Reading a nanobody interface on glucosamine--fructose-6-phosphate aminotransferase

The surface this nanobody covers, on glucosamine--fructose-6-phosphate aminotransferase from Pseudomonadota, consists of several strands, a neighboring helix and short stretches of loop. The strands present aromatic and aliphatic side chains, with acidic residues nearby, while the helix offers serines and charged groups.

Target sequence: MSEKFPMILLPASVGAWGADAFSSTLKAELERLRSDVLPIAHAVGAGNRLDDSDLGIIVNEVRSDESRIYARVGVFFAEIIDCVTCGGGSGMRDEAYCELSVTIDRATGEAGFVPL

Starting nanobody (VHH): DVQLVESGGGLVQPGGSLRLSCAASGDISIFEYTGWYRQAPGKQRELVATIRSNGNIYYADSVKGRFTISRDNAKNTVYLQMNSLRPEDTAVYYCNAENVSSSGRLLNYWGQGTLVTVSS

Structure prediction before any mutation:
């Protein structure tokens, strides 16, 4: 059933599990997914726009069990605050941040994301 | 290998100011993220402020307008100016720097922390 969400795979990250490059691989793979996939919209204020054109990821914590990898990641992005009274409607850019819990199935690479 | 050493913590009254310094043993201009975290007793460590290599600066909502992060690349030092301090700012403050090396490894360095206590 694909009704809830598109299935998200992190094949590079699961393939790198156990290697020194795991955390940098996870960072790069998540940065390519951006806000279409990453649930970060809650970190912007009402009426403001999300700008993920320069999205960055830090990997804070990683652990695993027999079946899954768990990561706590920080997501840096931008919030565009529109100012319709500022003589032309040019937006103001403000930095935004939130954290996600990432769960990766070690066998399949299927990933889940939960806002923290 | 880079070492980060924090200084400037101490006891201060509410409404007071402190300036934290984080001296790096190596070139801090190579790090994509450089910043400050804090951990209060019994709480998880939280992000306070960061400078990204492109110059973008993030502040947590709880400190916005009161704290200022800055970086002096010539001195390999990151600063956190803390004004209008409140009791809820009491925590151990940690400096952090993160980058991806040329070999693709994540480089993530932490200082040992400096205690800030805001109390009358």
């Amino acid at each position: 059933m694909s009704e809830k969400f598109p299935m998200i795979l992190l094949p590079a990250s699961v393939g790198a599990w156990g290697a020194d490059a795991f955390s940098s691989t996870l960072k790069a793979e998540l940065e390519r997914l951006r806000s279409d996939v990453l649930p970060i919209a809650h970190a912007v204020g009402a009426g403001n726009r999300l700008d993920d054109s320069d999205l960055g990821i830090i990997v804070n914590e990683v652990r695993s069990d027999e079946s899954r990898i768990y990561a706590r990641v920080g997501v840096f992005f931008a919030e565009i605050i529109d100012c319709v009274t500022c003589g032309g409607g040019s937006g103001m850019r403000d930095e935004a941040y939130c954290e996600l819990s990432v769960t990766i199935d070690r066998a399949t690479g299927e990933a889940g994301f939960v806002p923290l | 290998d880079v070492q980060l050493v924090e200084s400037g913590g101490g006891l201060v009254q509410p409404g007071g100011s402190l300036r934290l310094s984080c001296a790096a043993s190596g070139d801090i201009s190579i790090f994509e993220y450089t910043g400050w975290y804090r951990q209060a007793p019994g709480k998880q460590r939280e992000l306070v402020a960061t400078i990204r290599s492109n110059g973008n600066i993030y502040y947590a909502d709880s400190v916005k307008g009161r704290f200022t992060i800055s970086r002096d690349n010539a001195k390999n030092t990151v600063y956190l100016q803390m004004n209008s301090l409140r009791p809820e700012d009491t925590a151990v403050y940690y400096c952090n720097a993160e980058n991806v090396s040329s070999s693709g490894r994540l480089l993530n360095y932490w200082g040992q922390g400096t205690l800030v206590t805001v109390s009358s």

Numbering runs sequentially along each chain and follows no antibody scheme. All structures and binding changes here are computed predictions, unconfirmed by measurement. Each candidate is made from the working design, meaning the best one so far, and compared with it.

1. N56R replaces a CDR2 asparagine that rests against target Glu95. Here's what it does to this binder: it raises predicted affinity. Arg56 forms salt bridges with target Asp54 and Glu95, and lies against target Arg93. Reaching two carboxylates with one long side chain probably outweighs the repulsion from that arginine. N56R enters the working design.

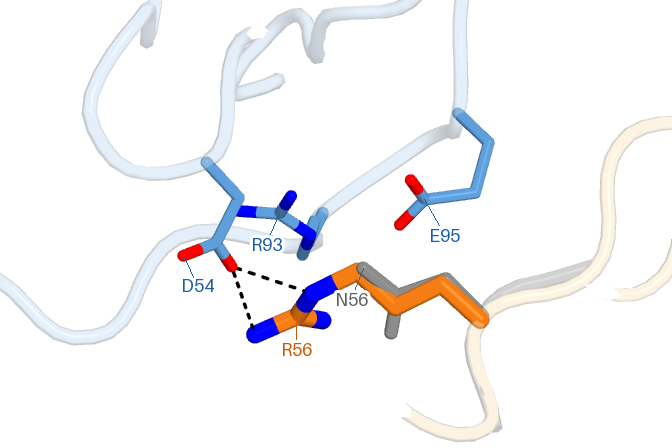
N56R with target Asp54, Arg93 and Glu95, showing the old side chain in gray, the new one in orange and target residues in blue. Each close-up shows one of several predicted models, with close polar atoms joined by dashes; only those that persist from model to model count as bonds in the text.

2. S101G removes a CDR3 side chain that has no stable contact with the target. Given this substitution, the model would expect essentially unaltered binding. Glycine makes no lasting contact either, which suggests the serine contributes little. A hydrogen bond appears between binder Gln44 and target Arg72 without evident benefit, and Ser101 stays.

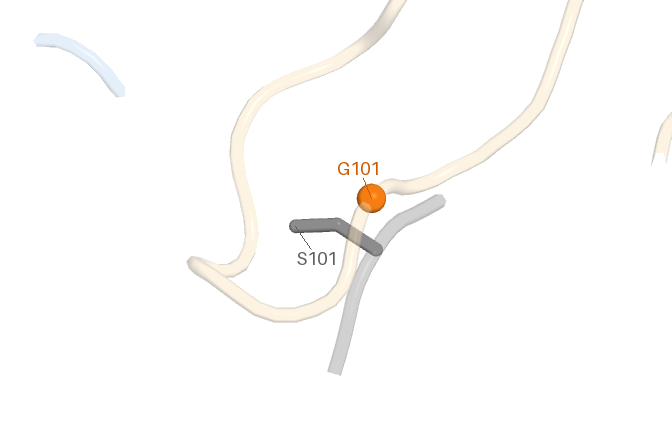
S101G, with no target residue near enough to draw.

3. I57P changes a CDR2 isoleucine that only grazes target Glu95. With proline installed, the nanobody is predicted to be a far inferior binder. Pro57 grazes the same residue, but neighboring binder Arg56 loses its salt bridge to target Glu95 and its packing on target Arg93. A salt bridge gained between binder Arg52 and target Asp54 does not compensate. Proline may distort the backbone that aims Arg56, and it is dropped.

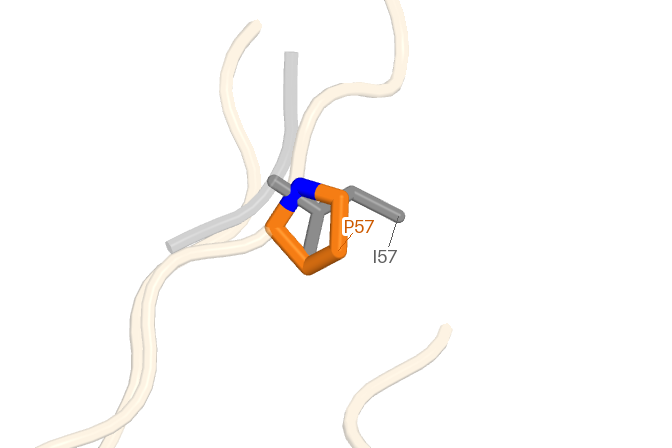
I57P, with no target residue within drawing range.

4. I57T puts threonine in place of that same isoleucine at the fringe of target Glu95. Modelling it suggests poorer binding to the target. Thr57 keeps the marginal contact, and binder Arg52 and Asn54 gain polar interactions with target Asp54, yet binder Arg56 again stops packing on target Arg93. Both replacements suggest that the isoleucine helps position its neighbor, and it remains in the working design.

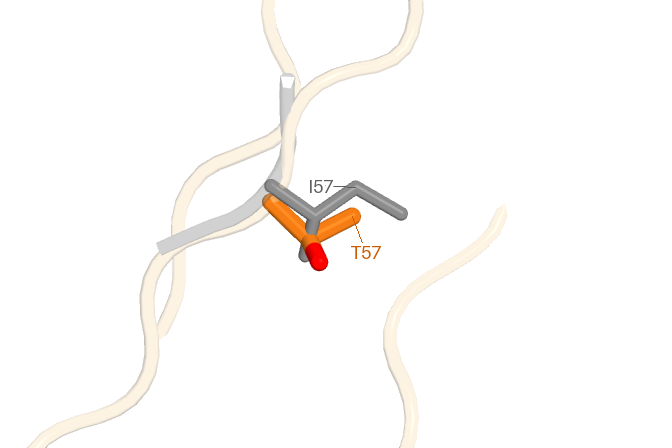
I57T, with no target residue close enough to show.

5. Y33W enlarges a CDR1 tyrosine that sits against target Ile58 and Phe76 and hydrogen-bonds to the backbone of target Ile57. The short version: worse binding is predicted. Trp33 keeps both hydrophobic contacts and reaches target Gly56, but loses the hydrogen bond. The bulkier ring may fit less well, and new polar contacts from binder Arg52 and Asn54 to target Asp54 do not rescue it. Tyr33 stays.

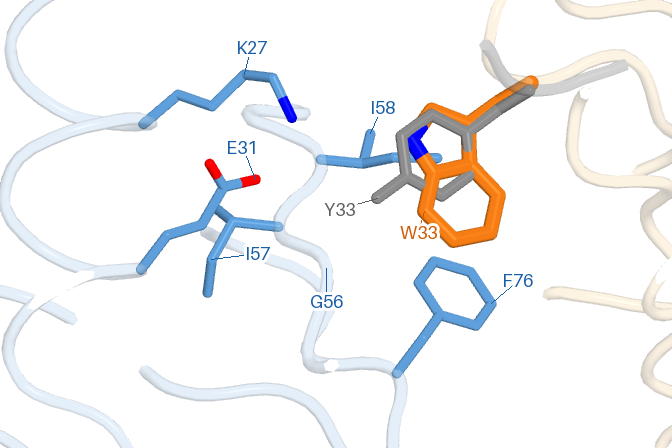
Y33W with target Lys27, Glu31, Gly56, Ile57, Ile58 and Phe76.

6. R105S shortens a CDR3 arginine that leans on target Asp20. In the model, this leaves affinity about where it was. Ser105 only brushes target Asp20 and Ser24, so the arginine's contact seems to be worth little. Opposite charges can be neighbors without forming a useful salt bridge. The working design is unchanged.

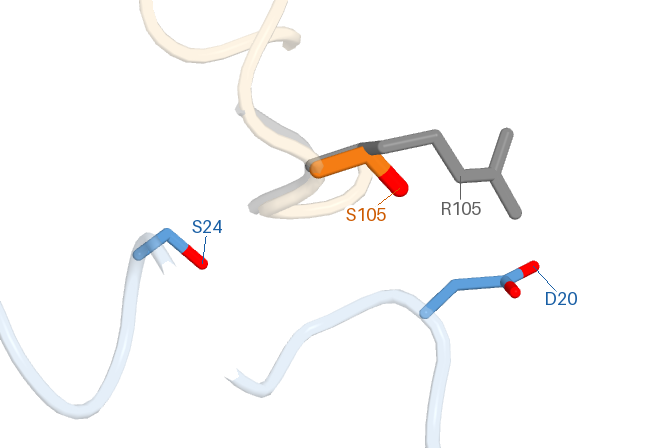
R105S with target Asp20 and Ser24.

7. R52G strips away a CDR2 side chain that hydrogen-bonds to the backbone of target Asp54 and lies against target Phe76. Given R52G, the model would expect greatly diminished binding. No reliable bound arrangement emerges, so there are no new contacts to interpret. Losing both interactions, perhaps along with some loop rigidity, is a plausible cause. Arg52 is retained.

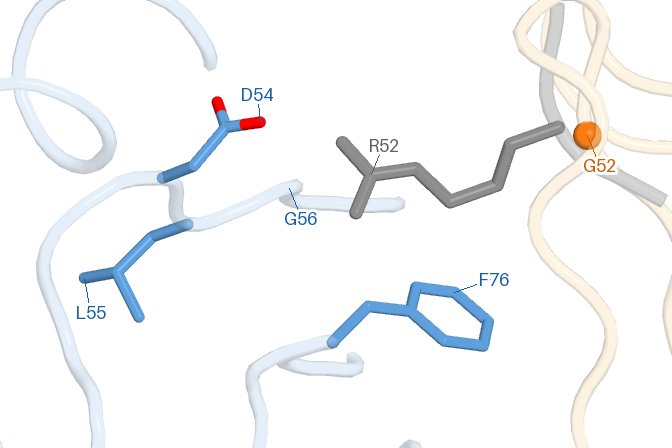
R52G with target Asp54, Leu55, Gly56 and Phe76.

8. T34L in CDR1 and N99R in CDR3 arrive together, at positions with no persistent target contact. With both installed, the nanobody is predicted to be a superior binder. Neither new side chain engages the target steadily, although binder Leu106 now also meets target Ser24. An indirect effect on loop shape is possible, but the contacts do not settle the cause, and neither substitution can take the credit alone. Both are carried forward.

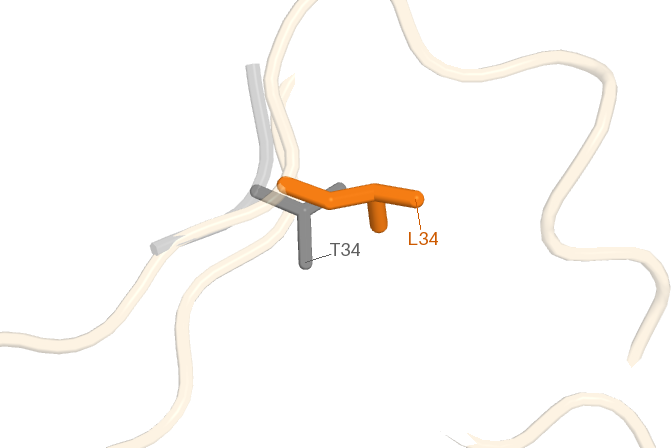
T34L, with no target residue near enough to draw.

9. S101G returns on the updated working design, where the serine still has no stable target partner. Modelling it suggests roughly unchanged binding. Gly101 also finds no partner, and binder Leu106 loses its contact with target Ser24. That contact alone is therefore unlikely to explain the previous gain. Ser101 stays again.

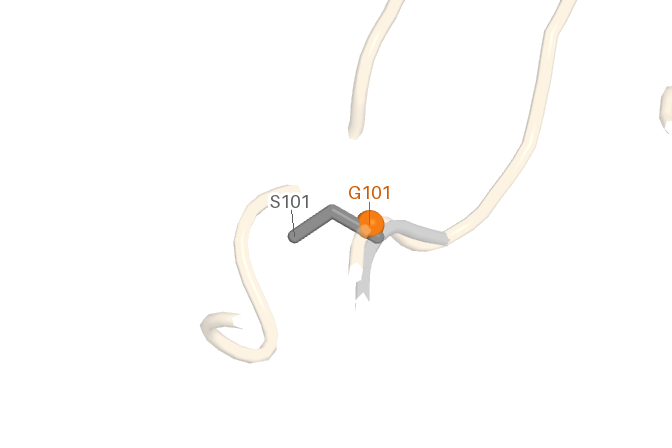
S101G, with no target residue within drawing range.

10. E98Q neutralizes a CDR3 glutamate that only skims target Ile57 and Ile58. The short version: better binding is expected. Gln98 settles against target Ile58 and hydrogen-bonds to the backbone of target Val59. Binder Tyr33 also gains packing on target Ile57, as does binder Leu106 on target Val59. An amide can donate a hydrogen bond and costs less to bury than a carboxylate, which probably suits this hydrophobic strand. E98Q joins the working design.

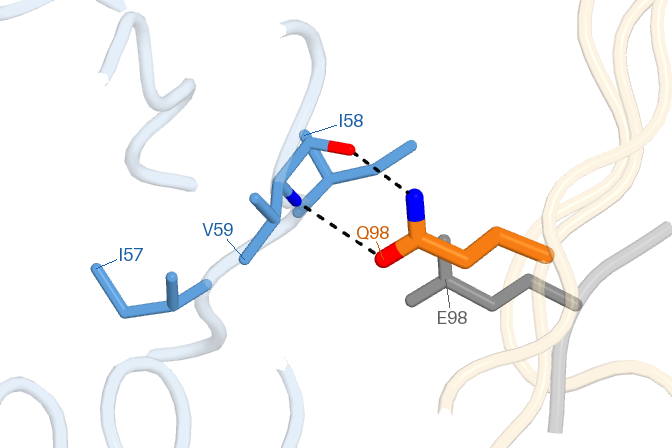
E98Q with target Ile57, Ile58 and Val59.

11. E32T and L106V change two residues facing the helix. CDR1 Glu32 forms a salt bridge with target Lys27 while sitting near target Glu31, and CDR3 Leu106 contacts target Ser23, Ser24 and Val59. Here's what the pair does: it sharply lowers predicted affinity. Thr32 has no steady partner, Val106 no longer reaches target Val59, and binder Val100 loses target Ser24 and Lys27. The grip on the helix appears to loosen, though the two effects cannot be separated. Neither substitution is kept.

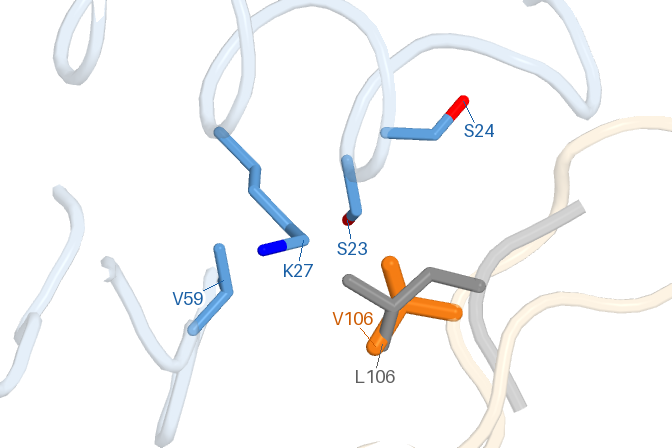
L106V with target Ser23, Ser24, Lys27 and Val59.

12. Y33K and R52K replace two residues that touch target Phe76. Binder Tyr33 also covers target Ile57 and Ile58, and each old side chain hydrogen-bonds to the target backbone. Given both lysines, the model would expect severely diminished binding. The candidate cannot be placed on the target with confidence. Flexible lysines probably substitute poorly for a flat ring and a flat guanidinium group, though the share of each is unknown. Both are discarded.

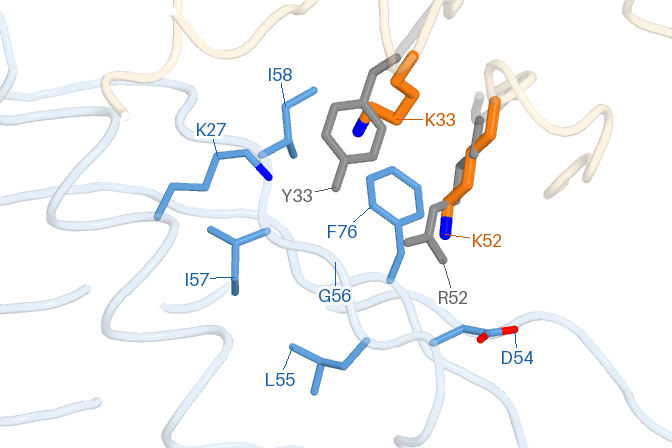
Y33K and R52K laid onto the earlier design's pose, with target Lys27, Asp54, Leu55, Gly56, Ile57, Ile58 and Phe76.

13. Y33W comes up again, now that the tyrosine packs against target Ile57 as well as Ile58 and Phe76. With tryptophan installed, the nanobody is predicted to be an inferior binder. Trp33 touches target Gly56, Ile58 and Phe76 but gives up both the packing and the hydrogen bond at target Ile57. Binder Arg52 also comes off target Phe76, consistent with an oversized ring disturbing its surroundings. Tyr33 remains.

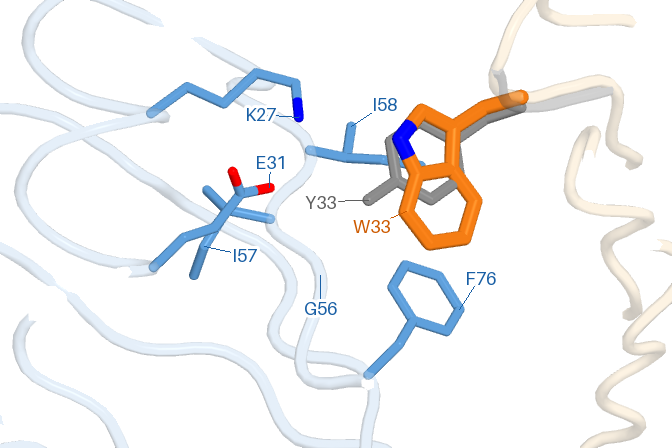
Y33W alongside target Lys27, Glu31, Gly56, Ile57, Ile58 and Phe76.

14. G104P replaces a CDR3 glycine whose backbone hydrogen-bonds to target Ser24. Modelling it suggests poorer binding to the target. That bond survives, but binder Tyr33 loses its hold on target Ile57, and binder Arg52 leaves target Phe76. Proline's restricted backbone may alter how the whole nanobody sits. Gly104 is kept.

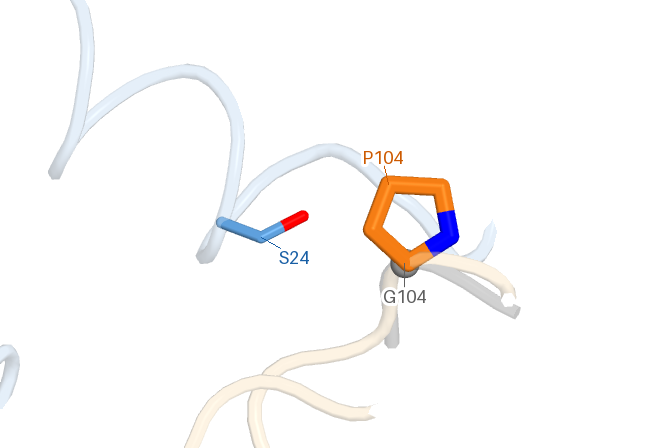
G104P with target Ser24.

15. N108L swaps out a CDR3 asparagine in glancing contact with target Val59 and Asn60. The short version: worse binding is predicted. Leu108 does pack against target Asn60, so the contacts do not explain the loss. A hydrophobic side chain may simply be a poor match for this polar neighbor. Asn108 stays.

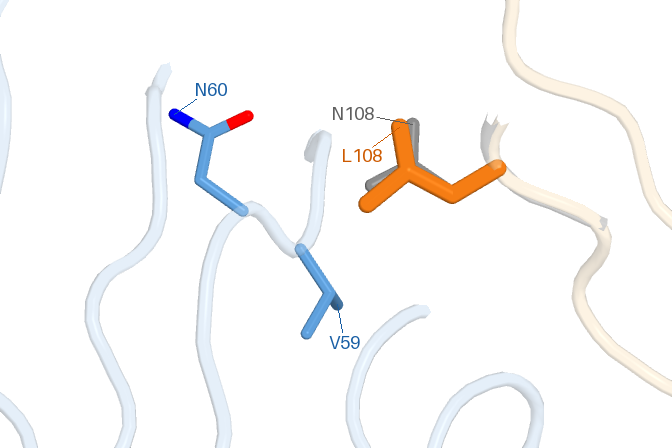
N108L with target Val59 and Asn60.

16. Q98N shortens the glutamine that lies on target Ile58 and bonds to the backbone of target Val59. Here's what removing one methylene does: it lowers computed affinity. Asn98 hardly reaches target Ile58 and loses the hydrogen bond, while binder Tyr33 and Arg52 lose their contacts with target Ile57 and Phe76, respectively. The position seems to need glutamine's length as well as its amide, and Gln98 is retained.

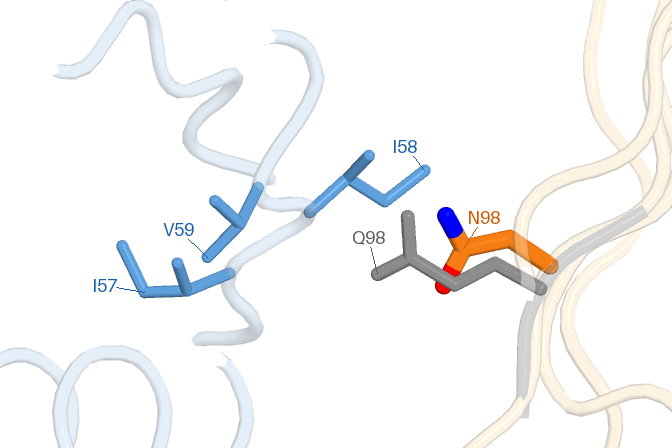
Q98N with target Ile57, Ile58 and Val59.

17. N54S and Y58R both alter CDR2, where Asn54 lightly touches target Asp54 and Tyr58 spreads across target Phe76, Glu95, Ala96 and Tyr97. Given this pair, the model would expect much diminished binding. Ser54 has no stable contact. Arg58 keeps three of those partners and bonds to the backbone of target Glu95, but both it and binder Leu47 lose target Phe76. Binder Tyr33 also stops packing on target Ile57. The lost packing probably outweighs the polar gains, which include a salt bridge from binder Arg52 to target Asp54, although neither substitution is tested alone. Both are dropped.

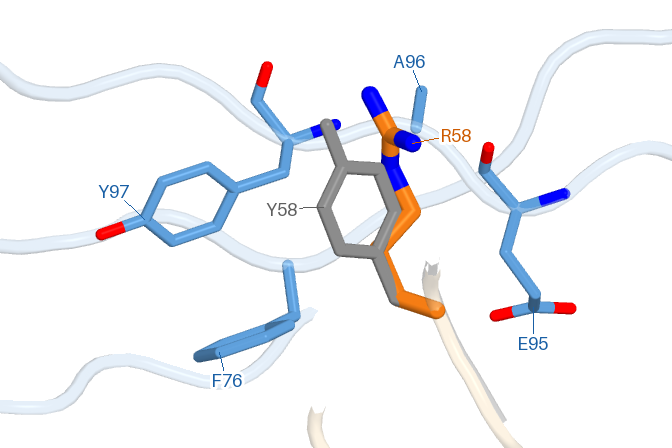
Y58R with target Phe76, Glu95, Ala96 and Tyr97.

18. Y33F and T50Q change two residues resting on target Phe76, with the tyrosine also contacting target Ile57 and Ile58. With both installed, the nanobody is predicted to be a roughly equivalent binder. Phe33 loses the hydrogen bond to target Ile57 but keeps the packing and adds target Gly56, while Gln50 still meets target Phe76. Ring shape may matter more than the hydroxyl, unless Gln50 is compensating. The working design is unchanged.

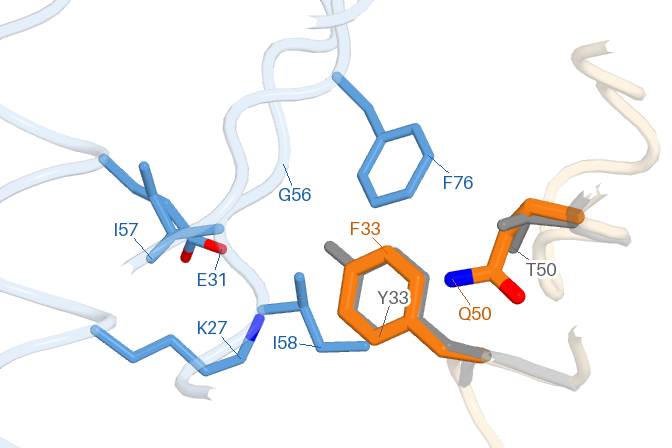
Y33F and T50Q with target Lys27, Glu31, Gly56, Ile57, Ile58 and Phe76.

The best design overall carries T34L, N56R, E98Q and N99R. It is predicted to bind far better than the starting nanobody, and its interface is modelled with confidence.

Final sequence: DVQLVESGGGLVQPGGSLRLSCAASGDISIFEYLGWYRQAPGKQRELVATIRSNGRIYYADSVKGRFTISRDNAKNTVYLQMNSLRPEDTAVYYCNAQRVSSSGRLLNYWGQGTLVTVSS

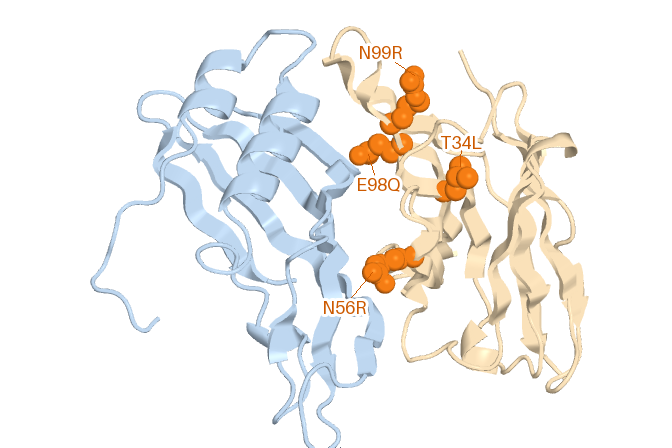
The whole final complex, with the target in pale blue, the binder in pale orange and side chains that differ from the start as orange spheres.

On this target, the predictions favor close packing around Ile58 and Phe76. The binder supplies it with a single aromatic ring at position 33, together with Arg52 and Tyr58, supported by Leu47 and Thr50. Beside that patch, they favor polar side chains with reach: binder Arg56 to bridge target Asp54 and Glu95, and binder Gln98 to meet the backbone of target Val59. Along the helix, they favor keeping binder Glu32 and Leu106, judged as a pair, and glycine at 104. Binder Leu34 and Arg99 help together without steady contact, while positions 101 and 105 tolerate the smaller residues tried.

The predictions argue against tryptophan at binder position 33, glycine at 52, paired lysines at 33 and 52, and the N54S and Y58R combination. They also disfavor an acid or a shorter amide at 98, leucine at 108, proline at 104, and proline or threonine at 57, where isoleucine seems to support the interface while hardly touching the target.